# Fitting a helical minibinder to ribosomal protein bL12

Near the N-terminus of bacterial large ribosomal subunit protein bL12, short helices present a surface of leucine, isoleucine and phenylalanine, edged with charged residues and loops. A 64-residue minibinder covers it with two helices.

The target sequence: MAEENKFDDILEKIGKLSVVELADLISALEKKFNVSAMMPVAAVGAAAVEEKQEVNVVLKVTGDQKVNVIKVVKELSGLGLKEAKAIVDGAPGVVKENVKRAEAEEMKKKLEAAGATVVLE

The starting binder: SDREVEIQIIEMEIKEVIRIMVPIVRLLKAARSRRERRRLRRRIMRHFRRFLRLVMELNRVESQ

A model of the two together, with the target as the first chain:
């Protein structure tokens, strides 16, 4: 079906917005979903400047492609299939602890490509 | 119920994605180079793609 085309069309329009228009859109989303803006610019800067040499890779949400996520978790964690399945079934949970930031970003990328939601903590 | 828990988790993830985008937009407004602006816009677009997927998933779950 054209669901990916629908998203691409919307994303193209969003990508053409000015910085001001984009900020207005994000503010409208904050209001609609009752989001508190608890991440000031300094906090984002701290995340961009790695405060820790090592971070934890946390699986927040598995997404639609559970089997692919389990496969990636097994590959990345080094655990057995049953253990990887347990992590994915029990999301949110830690996939791997004390991972260097560069490696953690790569792990996050692979999990997100499989459809999962991942954070580095 | 399982359905209500699933809705709450998706709503929490939607809020988290929006919360992440706010400071990125602020960095974009402060960006000084074309390369940095392009990089930040790309980050925002990835989060918007995830946001759209979450909204669609929420609609699917709520429609059941």
């Amino acid at each position: 079906m054209a669901e990916e085309n629908k998203f691409d069309d919307i994303l193209e329009k969003i990508g053409k917005l000015s910085v001001v228009e984009l900020a207005d859109l994000i503010s409208a989303l904050e209001k609609k979903f009752n989001v508190s803006a608890m991440m000031p610019v300094a906090a984002v800067g701290a995340a961009a400047v790695e405060e820790k040499q090592e971070v934890n890779v946390v699986l927040k949400v598995t997404g639609d492609q559970k089997v692919n996520v389990i496969k990636v978790v097994k590959e990345l964690s080094g655990l057995g299939l049953k253990e990887a399945k347990a992590i994915v079934d029990g999301a949110p949970g830690v996939v791997k602890e004390n991972v260097k930031r560069a490696e953690a970003e790569e792990m996050k990328k692979k999990l997100e490509a499989a459809g999962a939601t991942v954070v580095l903590e | 119920s399982d359905r209500e828990v699933e809705i709450q988790i998706i709503e929490m993830e939607i809020k988290e994605v929006i919360r992440i985008m706010v400071p990125i937009v602020r960095l974009l407004k402060a960006a000084r180079s074309r390369r940095e602006r392009r990089r930040l816009r790309r980050r925002i677009m990835r989060h918007f793609r995830r946001f759209l997927r979450l909204v669609m998933e929420l609609n699917r779950v709520e429609s059941q």

Every complex here is a model, and every binding outcome is predicted rather than measured. Each step makes replacements in the baseline, the best binder so far, and they carry forward only if the prediction improves.

## Both ends of the hydrophobic surface

Binder K15, on helix 1, rests against target F33 and V35, while binder L52, on helix 2, meets target F7 and L11. Say we introduce K15E and L52K: gain, loss, or no real change? A large predicted loss, with no reliable placement of the binder. Burying a charge at position 52 is a plausible cause, though K15E may contribute.

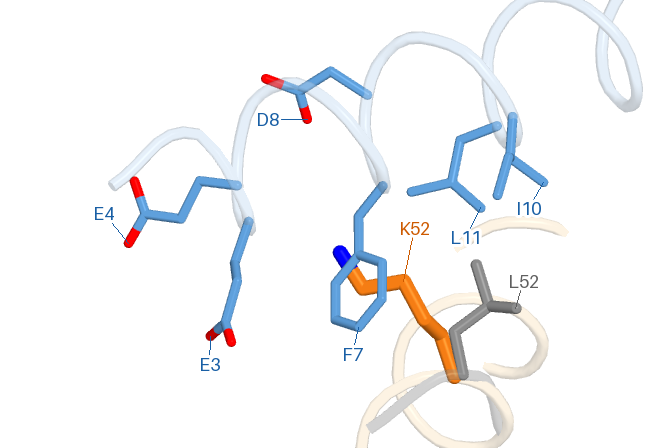
L52K, laid onto the earlier pose near target F7, I10 and L11, with the old side chain gray, the new one orange and target residues blue. Throughout, dashed lines are the polar contacts of just the one model drawn; some don't hold up in repeat predictions, and the text doesn't count them.

Binder R53 grazes target F7, and binder M56 lies against it. How does binding shift, if at all, with R53E and M56D? It shifts upward in the prediction, making this the baseline. Both new side chains touch target F7, and D56 forms a salt bridge with target K6, despite the like charge of target E3 nearby. That pairing may help, but neither replacement is tested alone.

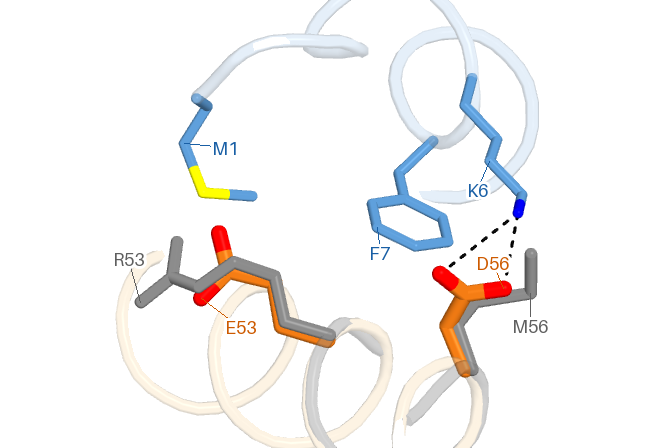
M56D and R53E near target K6 and F7, with the old binder laid onto the new pose.

Binder I18 nestles among target L29, E30, F33 and V35. Binder L28 touches target V19, and binder R50 has no steady partner. Is binding lower or higher after I18L, L28Y and R50L? Much lower, by prediction, with no dependable pose to inspect. Leucine's different branching or tyrosine's bulk may spoil the fit.

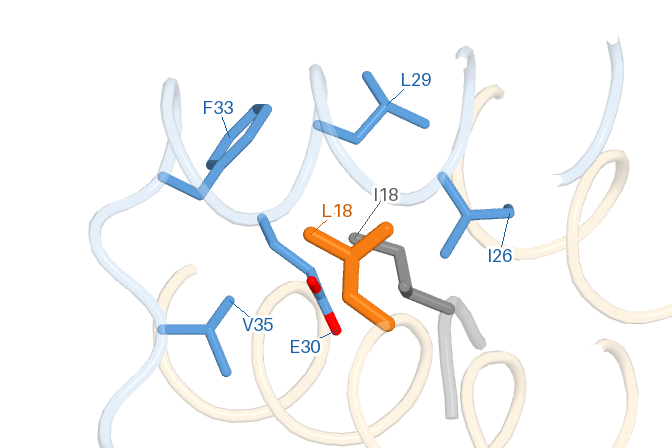
I18L among target I26, L29, E30, F33 and V35.

## Along helix 2

Binder R41 hydrogen-bonds to the backbone of target G15 and L17, and binder M45 covers target I14 and G15. Do R41E and M45Y strengthen, weaken or preserve binding? They weaken it, by this estimate. The pose moves, E41 has no lasting contact, and Y45 keeps only target G15. Glutamate cannot donate hydrogen bonds as arginine does, which may explain part of the loss.

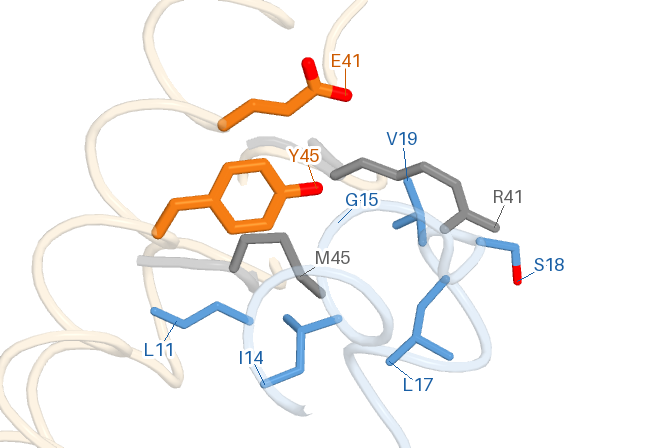
M45Y and R41E near target I14, G15 and L17.

In the baseline, binder L52 sits against target F7, I10 and L11. Does L52F gain or lose affinity? Neither: predicted affinity is about the same, so leucine stays. The ring keeps those neighbors and reaches target I14, while some contacts elsewhere, including with target V67, disappear. The site appears to have room for a larger hydrophobic group.

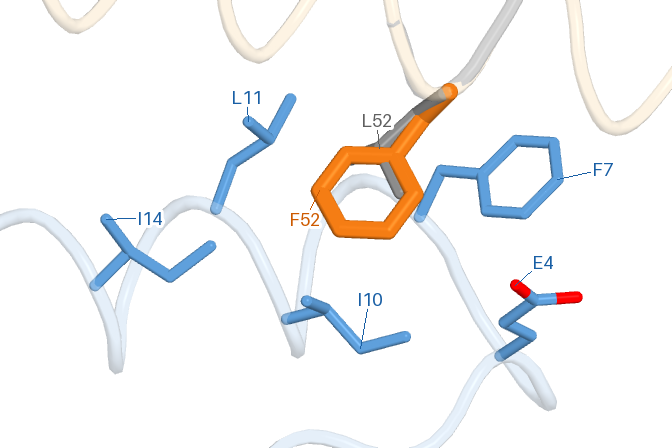
L52F beside target F7, I10, L11 and I14.

Binder R19 touches target M39, and binder F48 lies among target I14, L22, L25, I26 and L29. Binder R49 and D56 form salt bridges with target D8 and K6, respectively. Does a variant with R19I, F48Y, R49Q and D56E retain, exceed or fall short of baseline binding? It is predicted to fall far short, and its position is uncertain. A buried hydroxyl at 48 and the missing charge at 49 are both reasonable suspects.

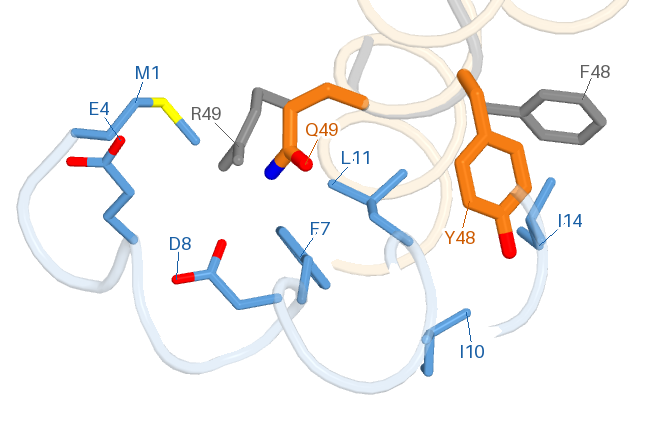
F48Y and R49Q, laid onto the earlier pose near target D8, L11 and I14.

## Helix 1 and the edges of the site

Binder M12 touches target V67 and N68, binder V22 meets target E30, and binder E53 meets target F7. Binder R50 has no regular contact. Say we make M12V, V22I, R50L and E53K: gain, loss, or no real change? No real change is predicted, and the baseline stands. Positions 22 and 53 keep their partners, while V12 only brushes target M38. Contacts with target V67 vanish, suggesting that they matter little.

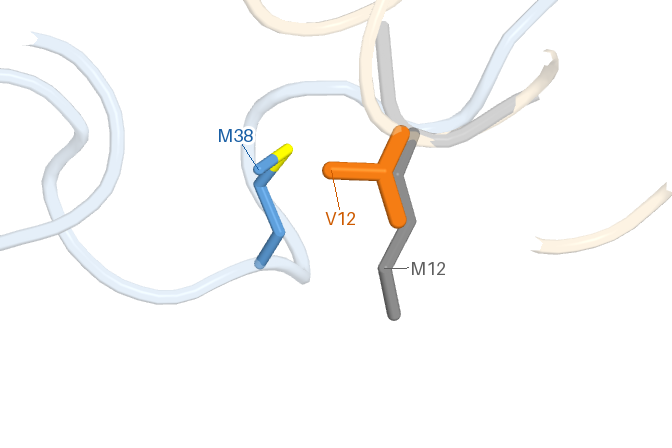
M12V near target M38.

Binder V5 skims target I70, binder E16 pairs with target K71, and binder F51 leans on target L29 and F33. How does binding shift with V5T, E16D and F51Y, plus V22I beside target E30? It doesn't shift appreciably in the model, so none is kept. The pose moves and T5 and D16 have no steady partners, but I22 and Y51 preserve the old contacts. The salt bridge to target K71 looks dispensable.

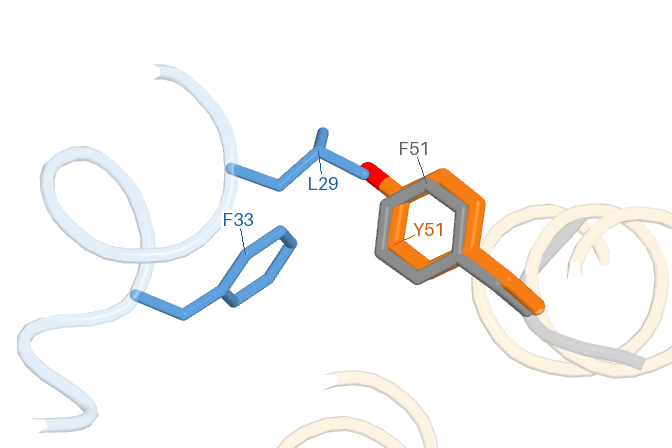
F51Y beside target L29 and F33.

Binder D2 makes no stable contact, and binder L28 rests on target V19. Is binding lower or higher after D2E and L28M? Neither: the prediction is essentially the same, and the baseline holds. E2 remains free, while M28 adds target L22 in a shifted pose that gives up target V67. A flexible hydrophobic chain seems acceptable at this edge.

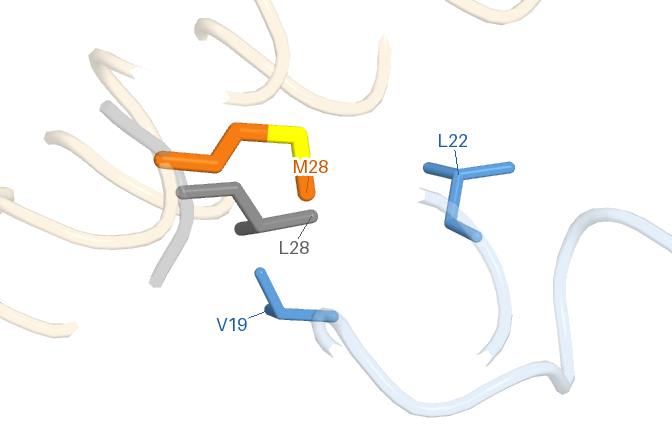
L28M beside target V19 and L22.

Binder E11 has no steady partner, while binder K15 touches target F33 and V35. Binder K29 meets target V19, and binder L52 meets target F7, I10 and L11. Do E11Y, K15Q, K29A and L52F strengthen, weaken or preserve binding? They strengthen it, by this estimate, and all enter the baseline.

Binder Y11 and Q15 both hydrogen-bond to the backbone of target F33, and the tyrosine also lies against that residue. Binder A29 nearly lets go of target V19, while F52 adds target I14. Since L52F alone changes little, the new hydrogen bonds are an attractive explanation.

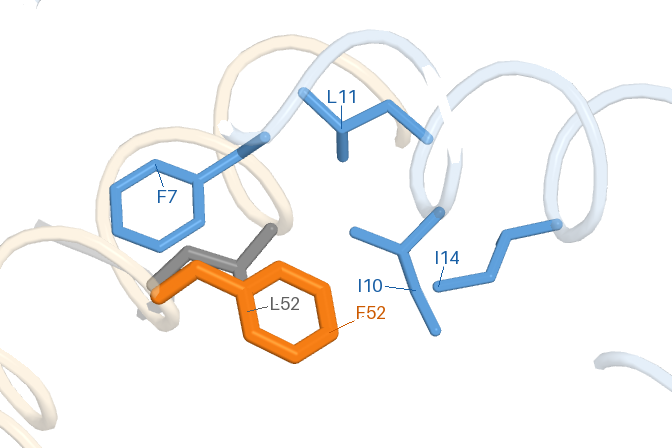
L52F among target F7, I10, L11 and I14.

## The center and its flanking loops

Binder R41 holds the backbone of target G15 and L17, and binder F48 contacts target I14, L22, L25 and I26. Does the R41M and F48T variant gain or lose affinity? It loses predicted affinity. In a shifted pose, M41 touches target G15 and L22 without the hydrogen bonds, and T48 meets only target L11 and I14. Losing either the backbone bonds or the large ring could be responsible.

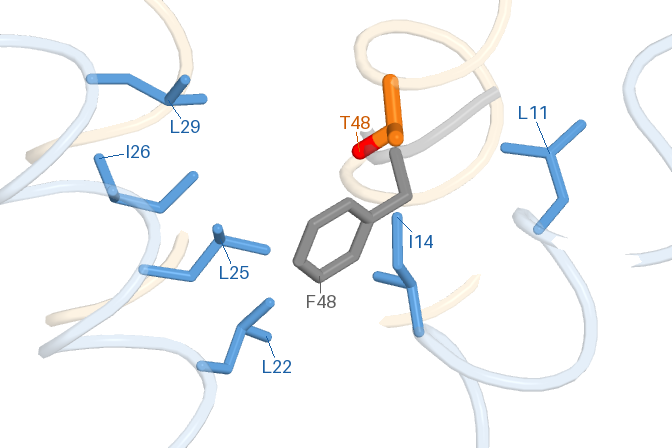
F48T with target L11, I14, L22, L25 and I26.

Binder M45 covers target L11, I14 and G15, binder V55 grazes target F33, and binder D56 pairs with target K6. With M45V, V55K and D56T, does the design retain, exceed or fall short of baseline binding? It retains it in the prediction, and is not adopted. V45 keeps target L11, K55 settles against target F33, and T56 loses the salt bridge. That bridge may be optional, or the other replacements may compensate.

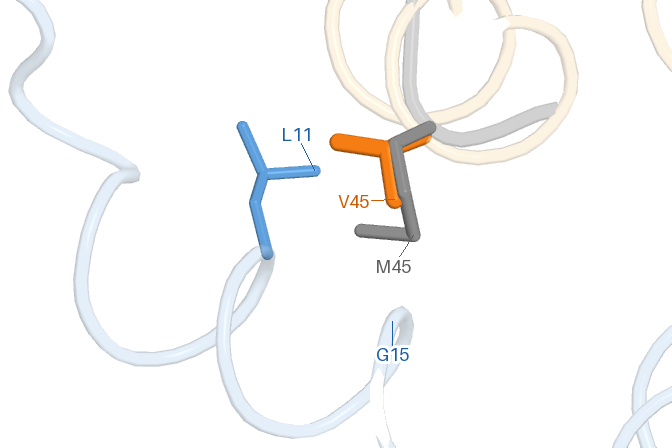
M45V near target L11 and G15.

Binder Q15 bonds to target F33's backbone, and binder I18 sits among target L29, E30, F33 and V35. Binder I44 touches target I26, while binder E16 is now unpaired. Is binding lower or higher after Q15Y, E16D, I18L and I44L? Lower, the model predicts.

Binder positions 11 and 15 both lose their hydrogen bonds, and L18 loses target V35. D16 approaches the like charge of target E75, and L44 switches to target L22. A looser hold around target F33 is a likely cause, though no single replacement can be blamed.

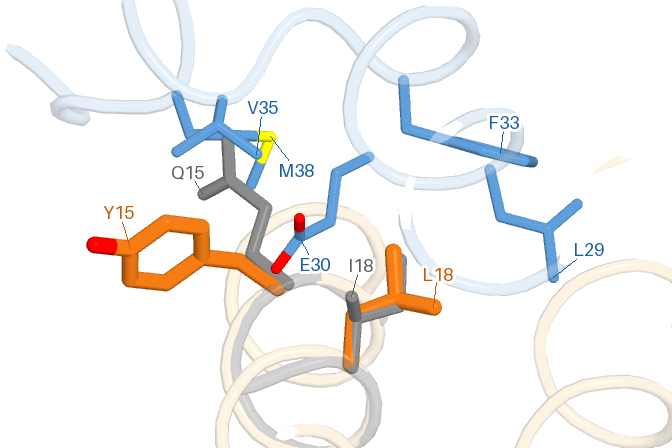
I18L and Q15Y near target L29, E30, F33 and V35.

## In and around the contact face

Binder P23 lies within helix 1, without a steady target contact. How does binding shift, if at all, with P23A? Predicted binding shifts upward, and alanine joins the baseline. It has no steady contact either, but neighboring binder V22 now reaches target I26. Proline interrupts a helix's backbone hydrogen bonding, so removing it probably helps the helix present its contact face.

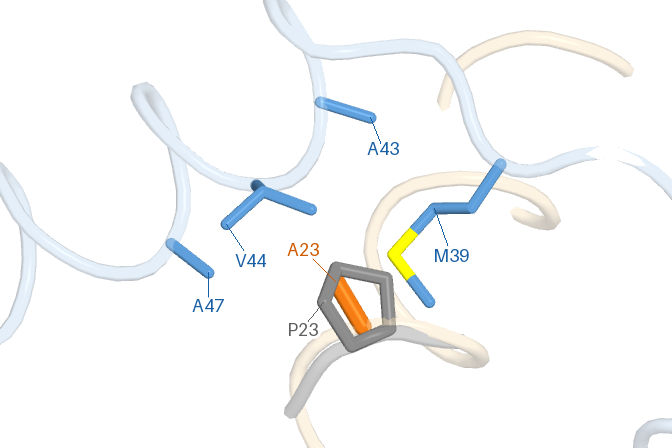
P23A with target M39, A43, V44 and A47.

Binder R3 and I10, early in helix 1, have no consistent target partners. Does the R3Q and I10L variant gain or lose affinity? Neither: computed affinity is about unchanged, and the baseline stays. The new residues also remain unengaged, which probably explains the indifference.

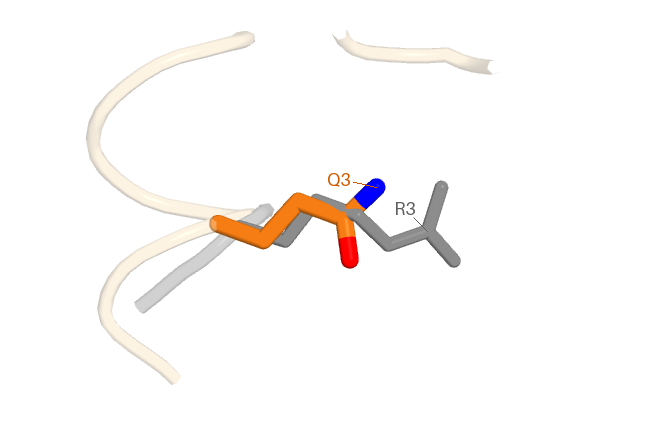
R3Q, with no target residue close enough to be drawn.

Binder D2 is free of the target, binder V22 touches target I26 and E30, and binder I44 touches target I26. With D2P, V22A and I44L, does the design retain, exceed or fall short of baseline binding? It exceeds it in the prediction and becomes the baseline.

P2 stays free, A22 only skims its old partners, and L44 moves to target L22. Binder Q15 and R49 gain hydrogen bonds to the backbone of target N34 and E4, respectively, while some hydrophobic contacts elsewhere lapse. The smaller residue at 22 may let the helices settle differently, but its effect is not isolated.

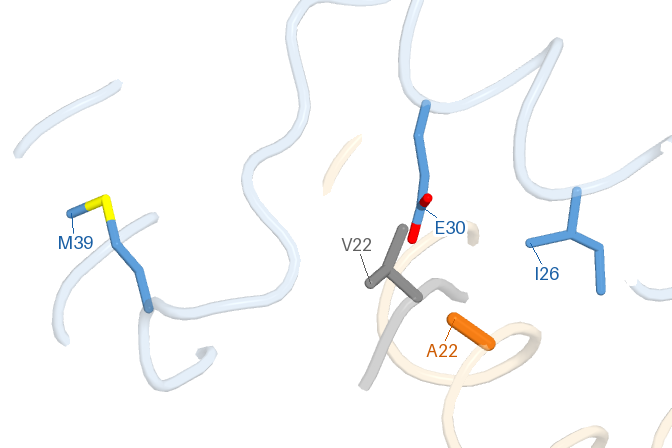
V22A near target I26, E30 and M39.

Binder E16 has no lasting contact, and binder F48 rests against target I14, L25 and I26. Do E16D and F48N strengthen, weaken or preserve binding? They weaken it, by this estimate. D16 remains unengaged, while N48 touches target L11 and I14 but leaves target L25 and I26. Since E16D also appears in a neutral step, the small polar side chain in a hydrophobic site is the likelier cause.

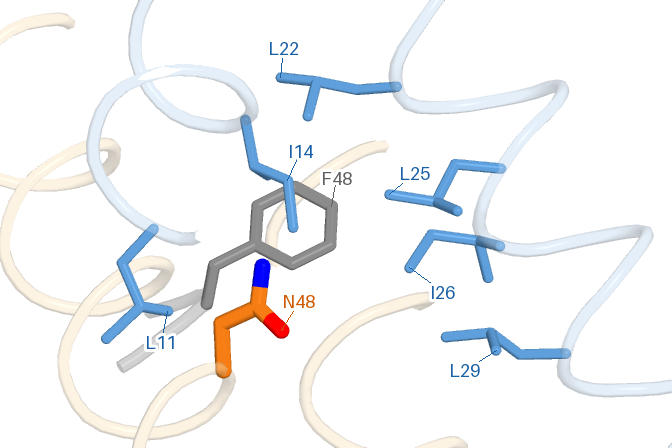
F48N with target L11, I14, L25 and I26.

## What bL12 wants from a binder

The best design carries D2P, E11Y, K15Q, V22A, P23A, K29A, I44L, L52F, R53E and M56D. It is predicted to bind far better than the start, with a confidently modelled interface.

Its sequence: SPREVEIQIIYMEIQEVIRIMAAIVRLLAAARSRRERRRLRRRLMRHFRRFFELVDELNRVESQ

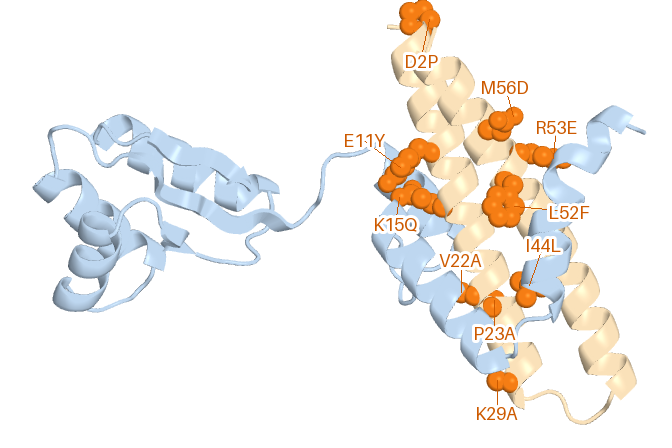
The whole final complex, with the target pale blue, the binder pale orange and side chains that differ from the start as orange spheres.

The predictions favor a continuous hydrophobic face. On helix 1, binder I14, I18, M21 and V25 cover the target from A23 to V35. On helix 2, binder L44, M45, F48 and F51 fill the center, while leucine or phenylalanine at 52 suits the patch around target F7 and L11.

Around that face, they favor hydrogen bonds to the target's backbone: binder Y11 and Q15 near target F33, and binder R41 at target G15 and L17. Complementary charges sit at the rim, with binder R49 opposite target D8 and, apparently less critically, binder D56 opposite target K6. Alanine is preferred to proline at binder position 23, within the helix, although proline is tolerated near the chain's start.

The predictions argue against a charge at binder position 52, smaller or more polar residues at 48, leucine at 18, and giving up arginine at 41. Each of those warnings comes from combined replacements, so they are less certain than the isolated benefit of removing the mid-helix proline.